# Mutating a nanobody against a Mesorhizobium DUF6894 protein

The target is a DUF6894 domain-containing protein from an unclassified Mesorhizobium, possibly just one domain of it.

Target sequence: MPRYFFDFHNDGEESTDDEGSEWESQQDAIDEAVRALVEITRELLPGTQQKELALRVFDDARGPVATATIRFEVTT

Starting nanobody, numbered sequentially like the target: QVQLVETGGGLVQPGGSLRLSCTASGFPLRFRTTTWYRQAPGKQRELVAVIKLLDGDTNYTDSVRGRFTISRDNTKNMVYLQMNSLKPEDTAVYYCNVKYNESWGQGTQVTVSS

Structure prediction before any mutation:
């Protein structure tokens, strides 16, 4: 199965996925990135007025596949 | 869906120890809260231990607190359950899973018997 890599961004802090994981399709990898990002968001919020979280998906040639992003903001 | 594989079960005497392993093919476990469950025959599956995504905060059901330790090795993408001071009532099939995942592994049998 193709291998995909998931880099994580948390307000400018970057965490690189050096091992990757195998998925039957590119869309399956993207869908899992979205599911994980939602869970991360629930664990990190509330508690701030602004937050930007992203998972960047790369294929096994290190080519960019997709970026899932959640931006949270409280405006008064 | 994440595919989970549980290993490390076996037969052990009361007071003994085992370490269970949970692996995932498909996604880094540091980005998912991972829970160990157990299911004894005729009972519902019950929560045993939790390790939270990222910072790895842990929590335990009362009956195992102080005896079991959940941990994660991000380099190997593995979650462990170290079980010490085992009792006959710990006998069950043990499963790991992550939040919002509906796929279950086969589990690993732990039997505590004199």

All structures and binding effects here come from computation, not from experiment.

## Trial 1: R32Y and K99P

In our computational screen, R32Y with K99P is predicted to leave binding about unchanged. The mutations remove positive charges from the binder's CDR1 and CDR3, but neither design settles into a reliable pose, so there are no contacts to compare. The starting sequence remains the reference, the design on which the next trial builds.

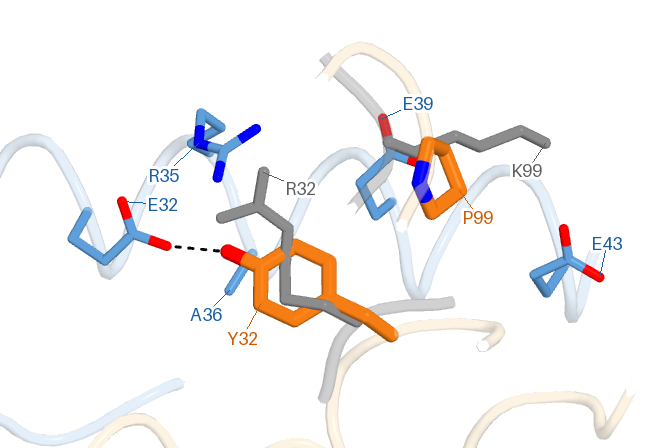
R32Y and K99P near target Glu32, Glu39 and Glu43, with old side chains in gray, new ones in orange and target residues in blue. In every panel, a dashed line is a polar contact in that particular model; the discussion ignores those that don't recur across predictions.

## Trial 2: G26S and P28T

Basically, G26S with P28T pushes predicted binding upward, and the pair becomes the reference. A credible pose now appears, in which CDR1 meets a target helix. The backbone of binder Ser26 hydrogen-bonds to target Arg35, while binder Thr28 bonds to target Glu32 through both backbone and side chain. Proline has no backbone NH to donate, which may be part of the explanation, though the two mutations cannot be separated.

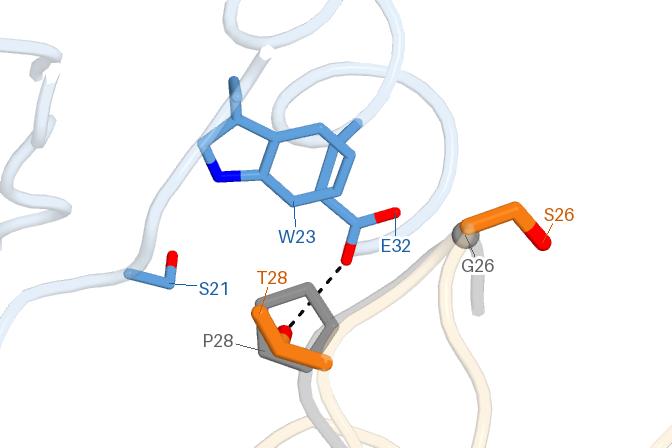
G26S and P28T near target Ser21, Trp23 and Glu32, with the old binder laid onto the new pose.

## Trial 3: F31L

The F31L variant is predicted to bind the target better and is carried forward. In CDR1, leucine touches the same hydrophobic target residues as phenylalanine: Phe6, Ala36, Ile40 and Leu55.

The differences lie next door. Binder Arg30 gains contact with target Asp17 and a hydrogen bond to the Ser15 backbone, and binder Arg32 gains a salt bridge to target Glu39, although Thr28 loses its side-chain bond. The smaller leucine may let the loop seat more comfortably.

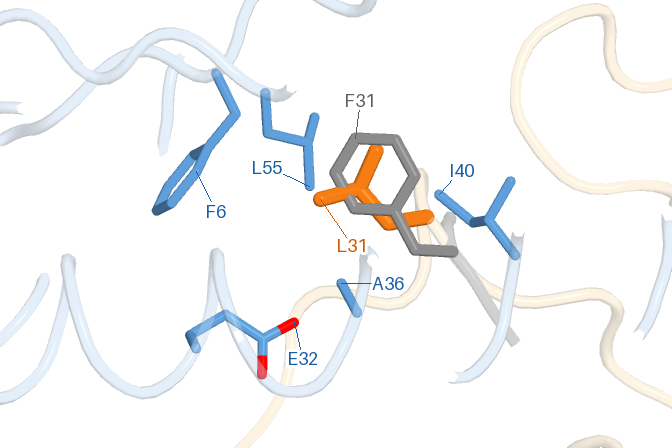
F31L among target Phe6, Ala36, Ile40 and Leu55.

## Trial 4: T28S and L31Y

In our screen, T28S with L31Y is predicted to weaken binding sharply, so the reference stays. Binder Ser28 keeps the backbone bond to target Glu32, and Tyr31 keeps the hydrophobic contacts while bonding to the target's Phe6 backbone.

Binder Arg30, however, loses its hydrogen bonds to target Phe6 and Ser15. It and binder Asn74 gain polar contacts with target Glu19, which apparently do not compensate. The bulky tyrosine may displace its neighbor, but T28S could also contribute.

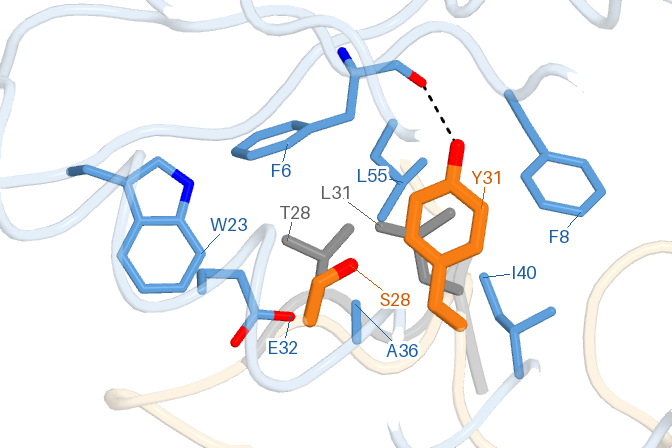
L31Y and T28S with target Phe6, Glu32, Ala36, Ile40 and Leu55.

## Trial 5: L53I

L53I pushes predicted binding downward and is dropped. Both side chains at this CDR2 position rest against target Ile40, so the contacts do not explain the loss. Isoleucine branches closer to the backbone and may simply fit less well.

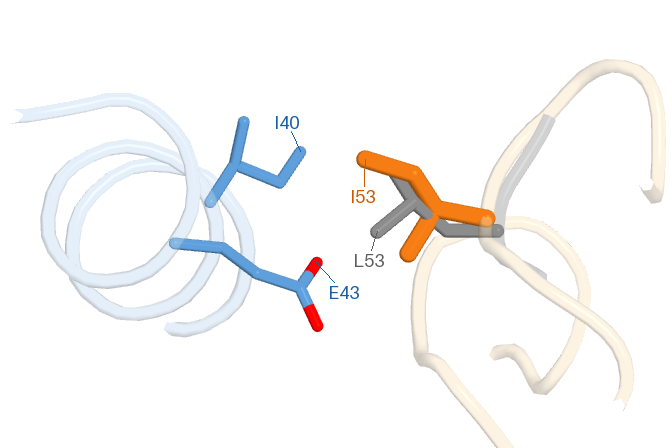
L53I beside target Ile40 and Glu43.

## Trial 6: L31F and R32Y

The variant with L31F and R32Y is expected to bind far worse, and the reference stands. No dependable pose survives. This pair reverses the helpful change of trial 3 and also removes binder Arg32, which lies against target Ala36 and forms salt bridges with Glu32 and Glu39. Both changes plausibly cost something.

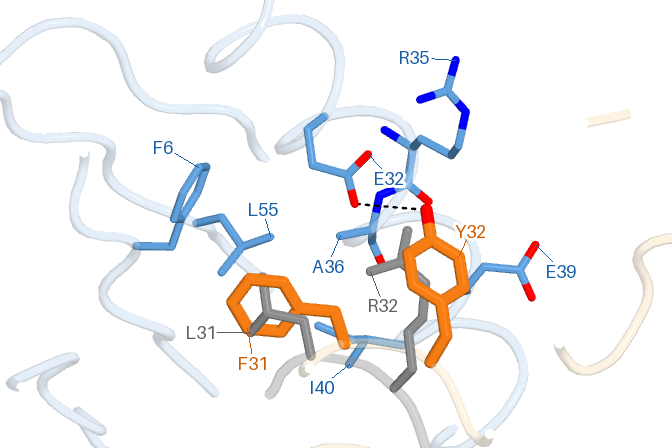
L31F and R32Y near target Phe6, Glu32, Ala36, Glu39 and Ile40.

## Trial 7: T28L and Y100F

Our screen predicts that T28L with Y100F strengthens binding, and this becomes the reference. Binder Leu28 keeps the backbone bond to target Glu32 and adds side-chain contact with Phe6, Trp23 and Glu32. In CDR3, Phe100 lies against target Arg42 and Glu43, as tyrosine did.

Meanwhile, binder Leu31 loses touch with target Phe6, Asn74 with Glu19, and Lys99 gives up its salt bridge to Glu43. Covering two aromatic target residues with leucine is a plausible source of the gain, though neither mutation is tested alone.

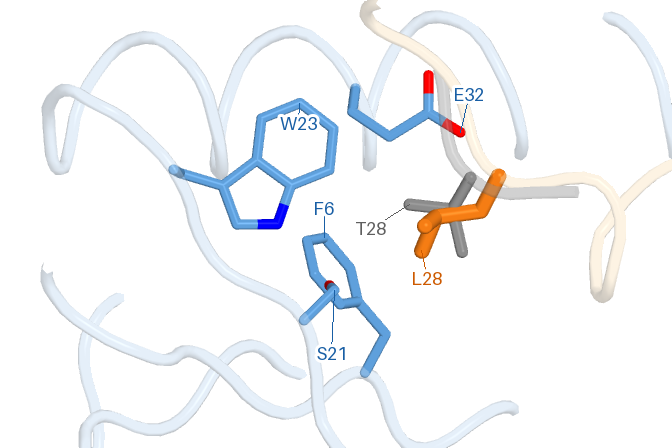
T28L beside target Phe6, Trp23 and Glu32.

## Trial 8: R30I and R32L

Basically, R30I with R32L pushes predicted binding far downward, and neither is kept. Binder Arg30 had a salt bridge to target Asp17 and hydrogen bonds to Ser15 and the Phe6 backbone, whereas isoleucine makes no lasting contact. Binder Leu32 touches target Ile40 but cannot replace the salt bridges.

The pose shifts, bringing some new hydrophobic contacts but breaking the backbone bonds of binder Ser26 and Leu28. Nonpolar side chains seem poor partners for these acidic patches.

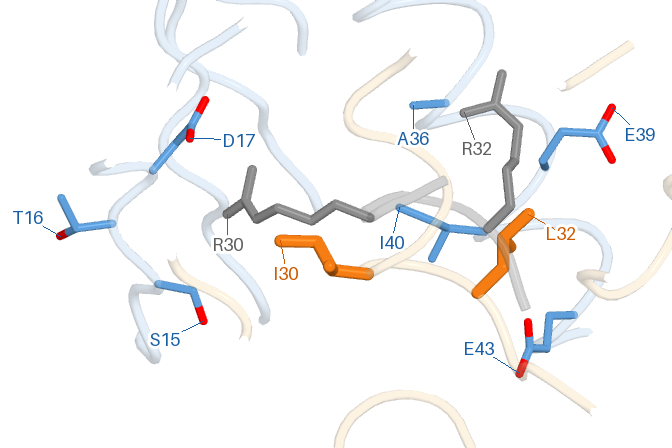
R32L and R30I with target Ser15, Asp17, Glu39 and Ile40.

## Trial 9: F27I

The F27I variant is predicted to bind much worse and is set aside. Binder Phe27 only grazes target Trp23, Glu32 and Arg35, so it might look dispensable. With isoleucine, however, the pose shifts and position 27 meets target Phe6 and Asp17. Other hydrophobic contacts form, but Ser26 and Leu28 lose their backbone bonds to the helix, and Leu28 leaves target Trp23. The phenylalanine may hold CDR1 in shape.

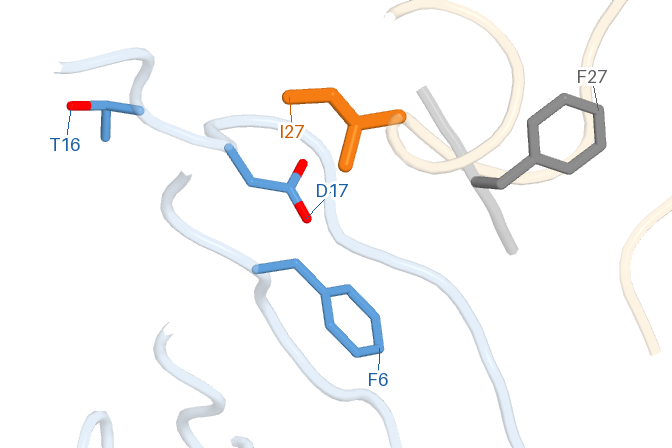
F27I near target Phe6, Thr16 and Asp17, with the old binder laid onto the new pose.

## Trial 10: R30P and L54I

In our computational screen, R30P with L54I is predicted to weaken binding greatly, leaving the reference in place. The model no longer finds a convincing pose. Proline removes Arg30's polar network and constrains the CDR1 backbone, while L54I reshapes the CDR2 side chain that touches target Phe8. Their separate effects are unknown.

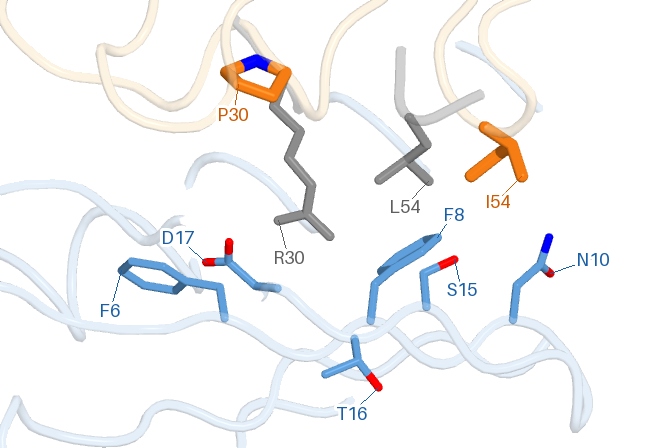
R30P and L54I near target Phe6, Phe8, Ser15 and Asp17.

## Trial 11: L28N and R30N

L28N with R30N pushes predicted binding steeply downward, so both are discarded. Binder Asn28 retains target Trp23 and Glu32 but loses Phe6, which Leu31 picks up. Binder Asn30 finds no stable partner, and Arg32 loses its salt bridge to target Glu39. Polarity alone seems insufficient at position 30, perhaps because asparagine is short and uncharged.

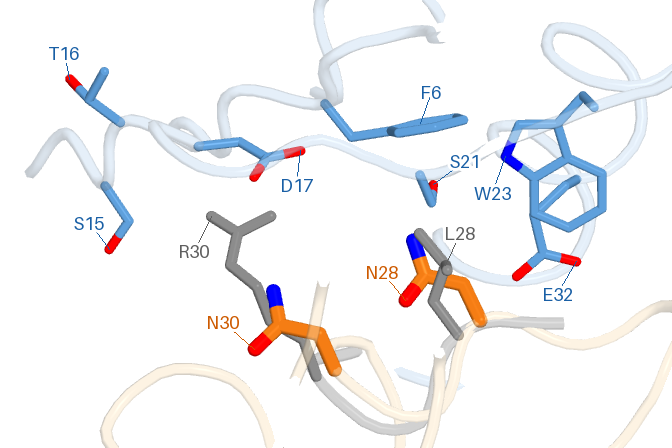
L28N and R30N with target Phe6, Ser15, Asp17, Trp23 and Glu32.

## Trial 12: R32D

The R32D variant is expected to bind far worse and is not kept. It has no trustworthy pose. Binder Arg32 pairs with target Glu32 and Glu39, and an aspartate there would probably repel both. Although the arginine also sits near the target's like-charged Arg35, the two glutamates appear to matter more.

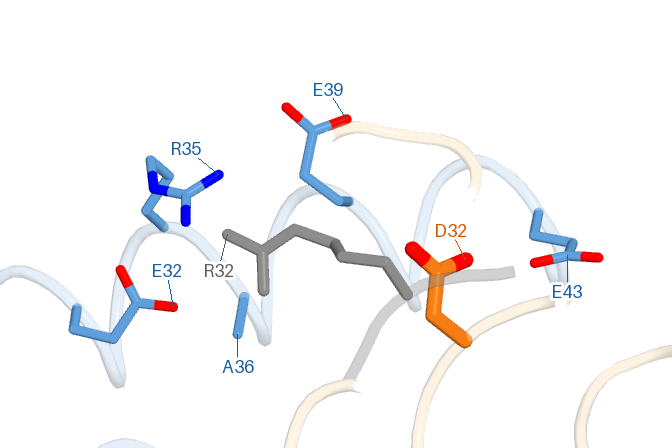
R32D near target Glu32, Arg35 and Glu39.

## Trial 13: K99R

In our screen, K99R is predicted to leave binding essentially unchanged, so the reference keeps Lys99. Both long, positive side chains lie against target Glu43 from CDR3, and arginine adds no new interaction.

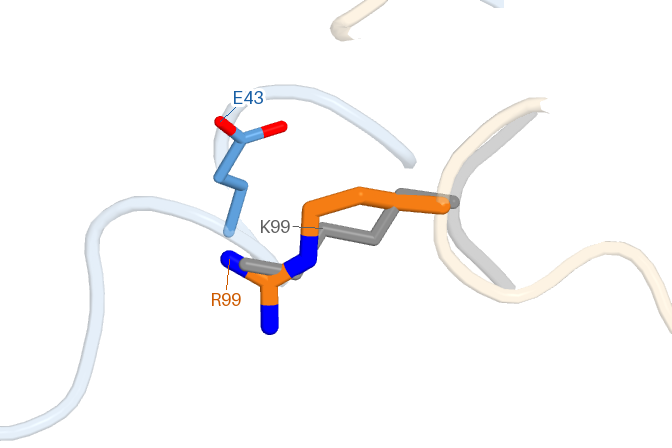
K99R beside target Glu43.

## Trial 14: R30H

Basically, R30H pushes predicted binding a long way down and is dropped. Histidine keeps none of the arginine's bonds to target Phe6, Ser15 and Asp17, and the only gain is a contact between binder Thr75 and target Glu19. This single mutation isolates the value of Arg30. Histidine, shorter and mostly neutral, probably lacks both the reach and the charge.

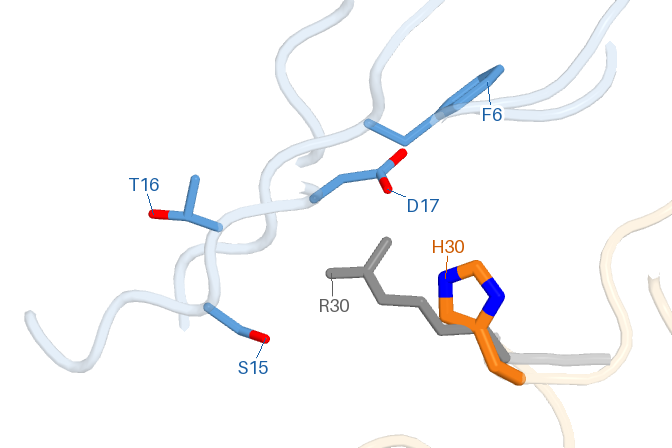
R30H near target Phe6, Ser15 and Asp17.

## Trial 15: R30Y

The R30Y variant is predicted to bind worse, and Arg30 stays. Tyrosine still leans on target Asp17 but makes neither the salt bridge nor the hydrogen bonds, and binder Leu53 loses contact with target Glu43. Reaching Asp17 may be why tyrosine costs less than histidine.

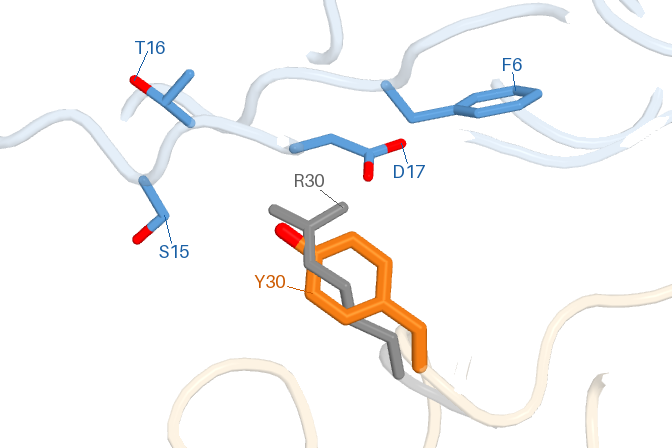
R30Y near target Phe6, Ser15 and Asp17.

## Trial 16: K99R and F100Y

Our screen predicts about the same binding for K99R with F100Y, and the reference is unchanged. Binder Arg99 now forms a salt bridge with target Glu43, while Tyr100 keeps Arg42 and trades Glu43 for Glu39. Binder Leu31 also gains target Ile40. Since K99R alone is neutral too, position 100 seems to accept either ring. Extra contacts need not improve a prediction.

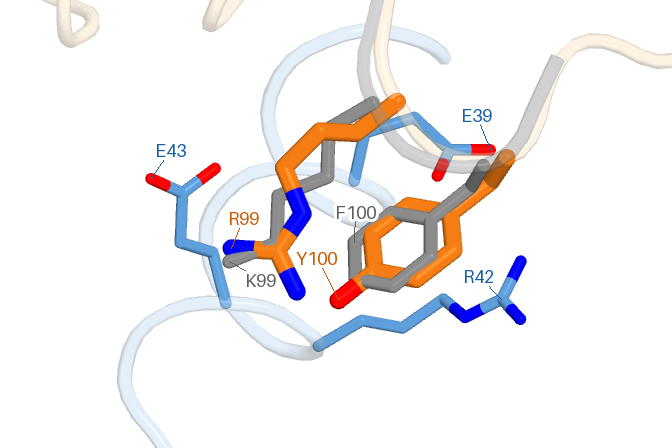
F100Y and K99R with target Glu39, Arg42 and Glu43.

## Trial 17: R32Y and F100Y

R32Y with F100Y pushes predicted binding downward and is not adopted. Binder Tyr32 still lies along the helix, but hydrogen bonds to target Glu32 and the Ala36 backbone replace its salt bridges. Tyr100 adds a bond to the target's Arg42 backbone, while binder Leu28 loses target Trp23 and Lys99 loses Glu43. Because F100Y is tolerated in trial 16, the missing charge at position 32 is the likelier cause.

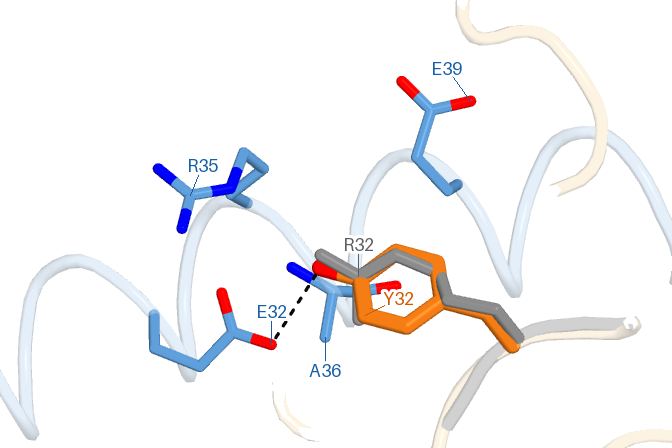
R32Y beside target Glu32, Arg35, Ala36 and Glu39.

## Trial 18: F27K

The F27K variant is expected to bind much worse, so Phe27 stays. Lysine touches target Trp23, and binder Ser26 gains a hydrogen bond to target Glu32. However, the backbone bonds of Ser26 and Leu28 break, as they do with isoleucine, and Arg30 loses its salt bridge to target Asp17. This again suggests that the ring supports the loop.

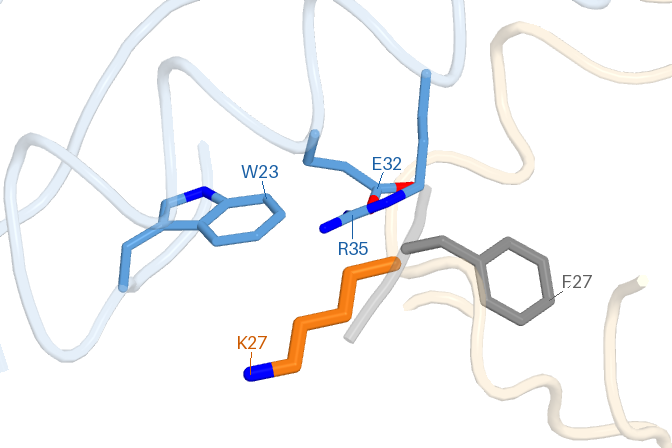
F27K near target Trp23, Glu32 and Arg35.

## What this target wants from a binder

The best design is the reference from trial 7, carrying G26S, P28L, F31L and Y100F. It has a confidently modelled interface and is predicted to bind far better than the start.

Final sequence: QVQLVETGGGLVQPGGSLRLSCTASSFLLRLRTTTWYRQAPGKQRELVAVIKLLDGDTNYTDSVRGRFTISRDNTKNMVYLQMNSLKPEDTAVYYCNVKFNESWGQGTQVTVSS

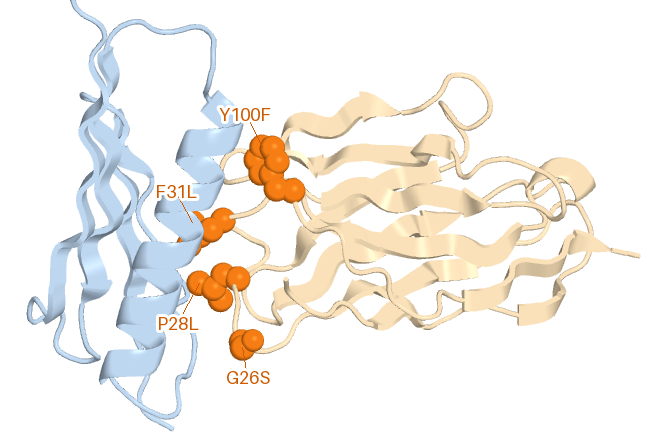
The whole final complex, with the target in pale blue, the binder in pale orange and side chains that differ from the start as orange spheres.

The predictions favor an interface led by CDR1, with leucines on the hydrophobic surface and arginines on the acidic patches. Binder Leu28 covers target Phe6 and Trp23, and Leu31 meets Ala36 and Leu55. Binder Arg30 ties together target Ser15, Asp17 and the Phe6 backbone, while Arg32 bridges Glu32 and Glu39. The backbones of Ser26 and Leu28 bond to the helix, apparently supported by Phe27.

In CDR2, binder Leu53 and Leu54 cover target Ile40 and Phe8. Target Glu43 takes a salt bridge from binder Lys52 and a hydrogen bond from Thr33, neither of which is varied here. CDR3 appears more forgiving, accepting lysine or arginine at 99 and phenylalanine or tyrosine at 100.

The predictions argue against replacing either CDR1 arginine, especially with an acid at 32, and against aromatic bulk at 31 or isoleucine at 53. They also favor keeping Phe27, however little of the target it touches.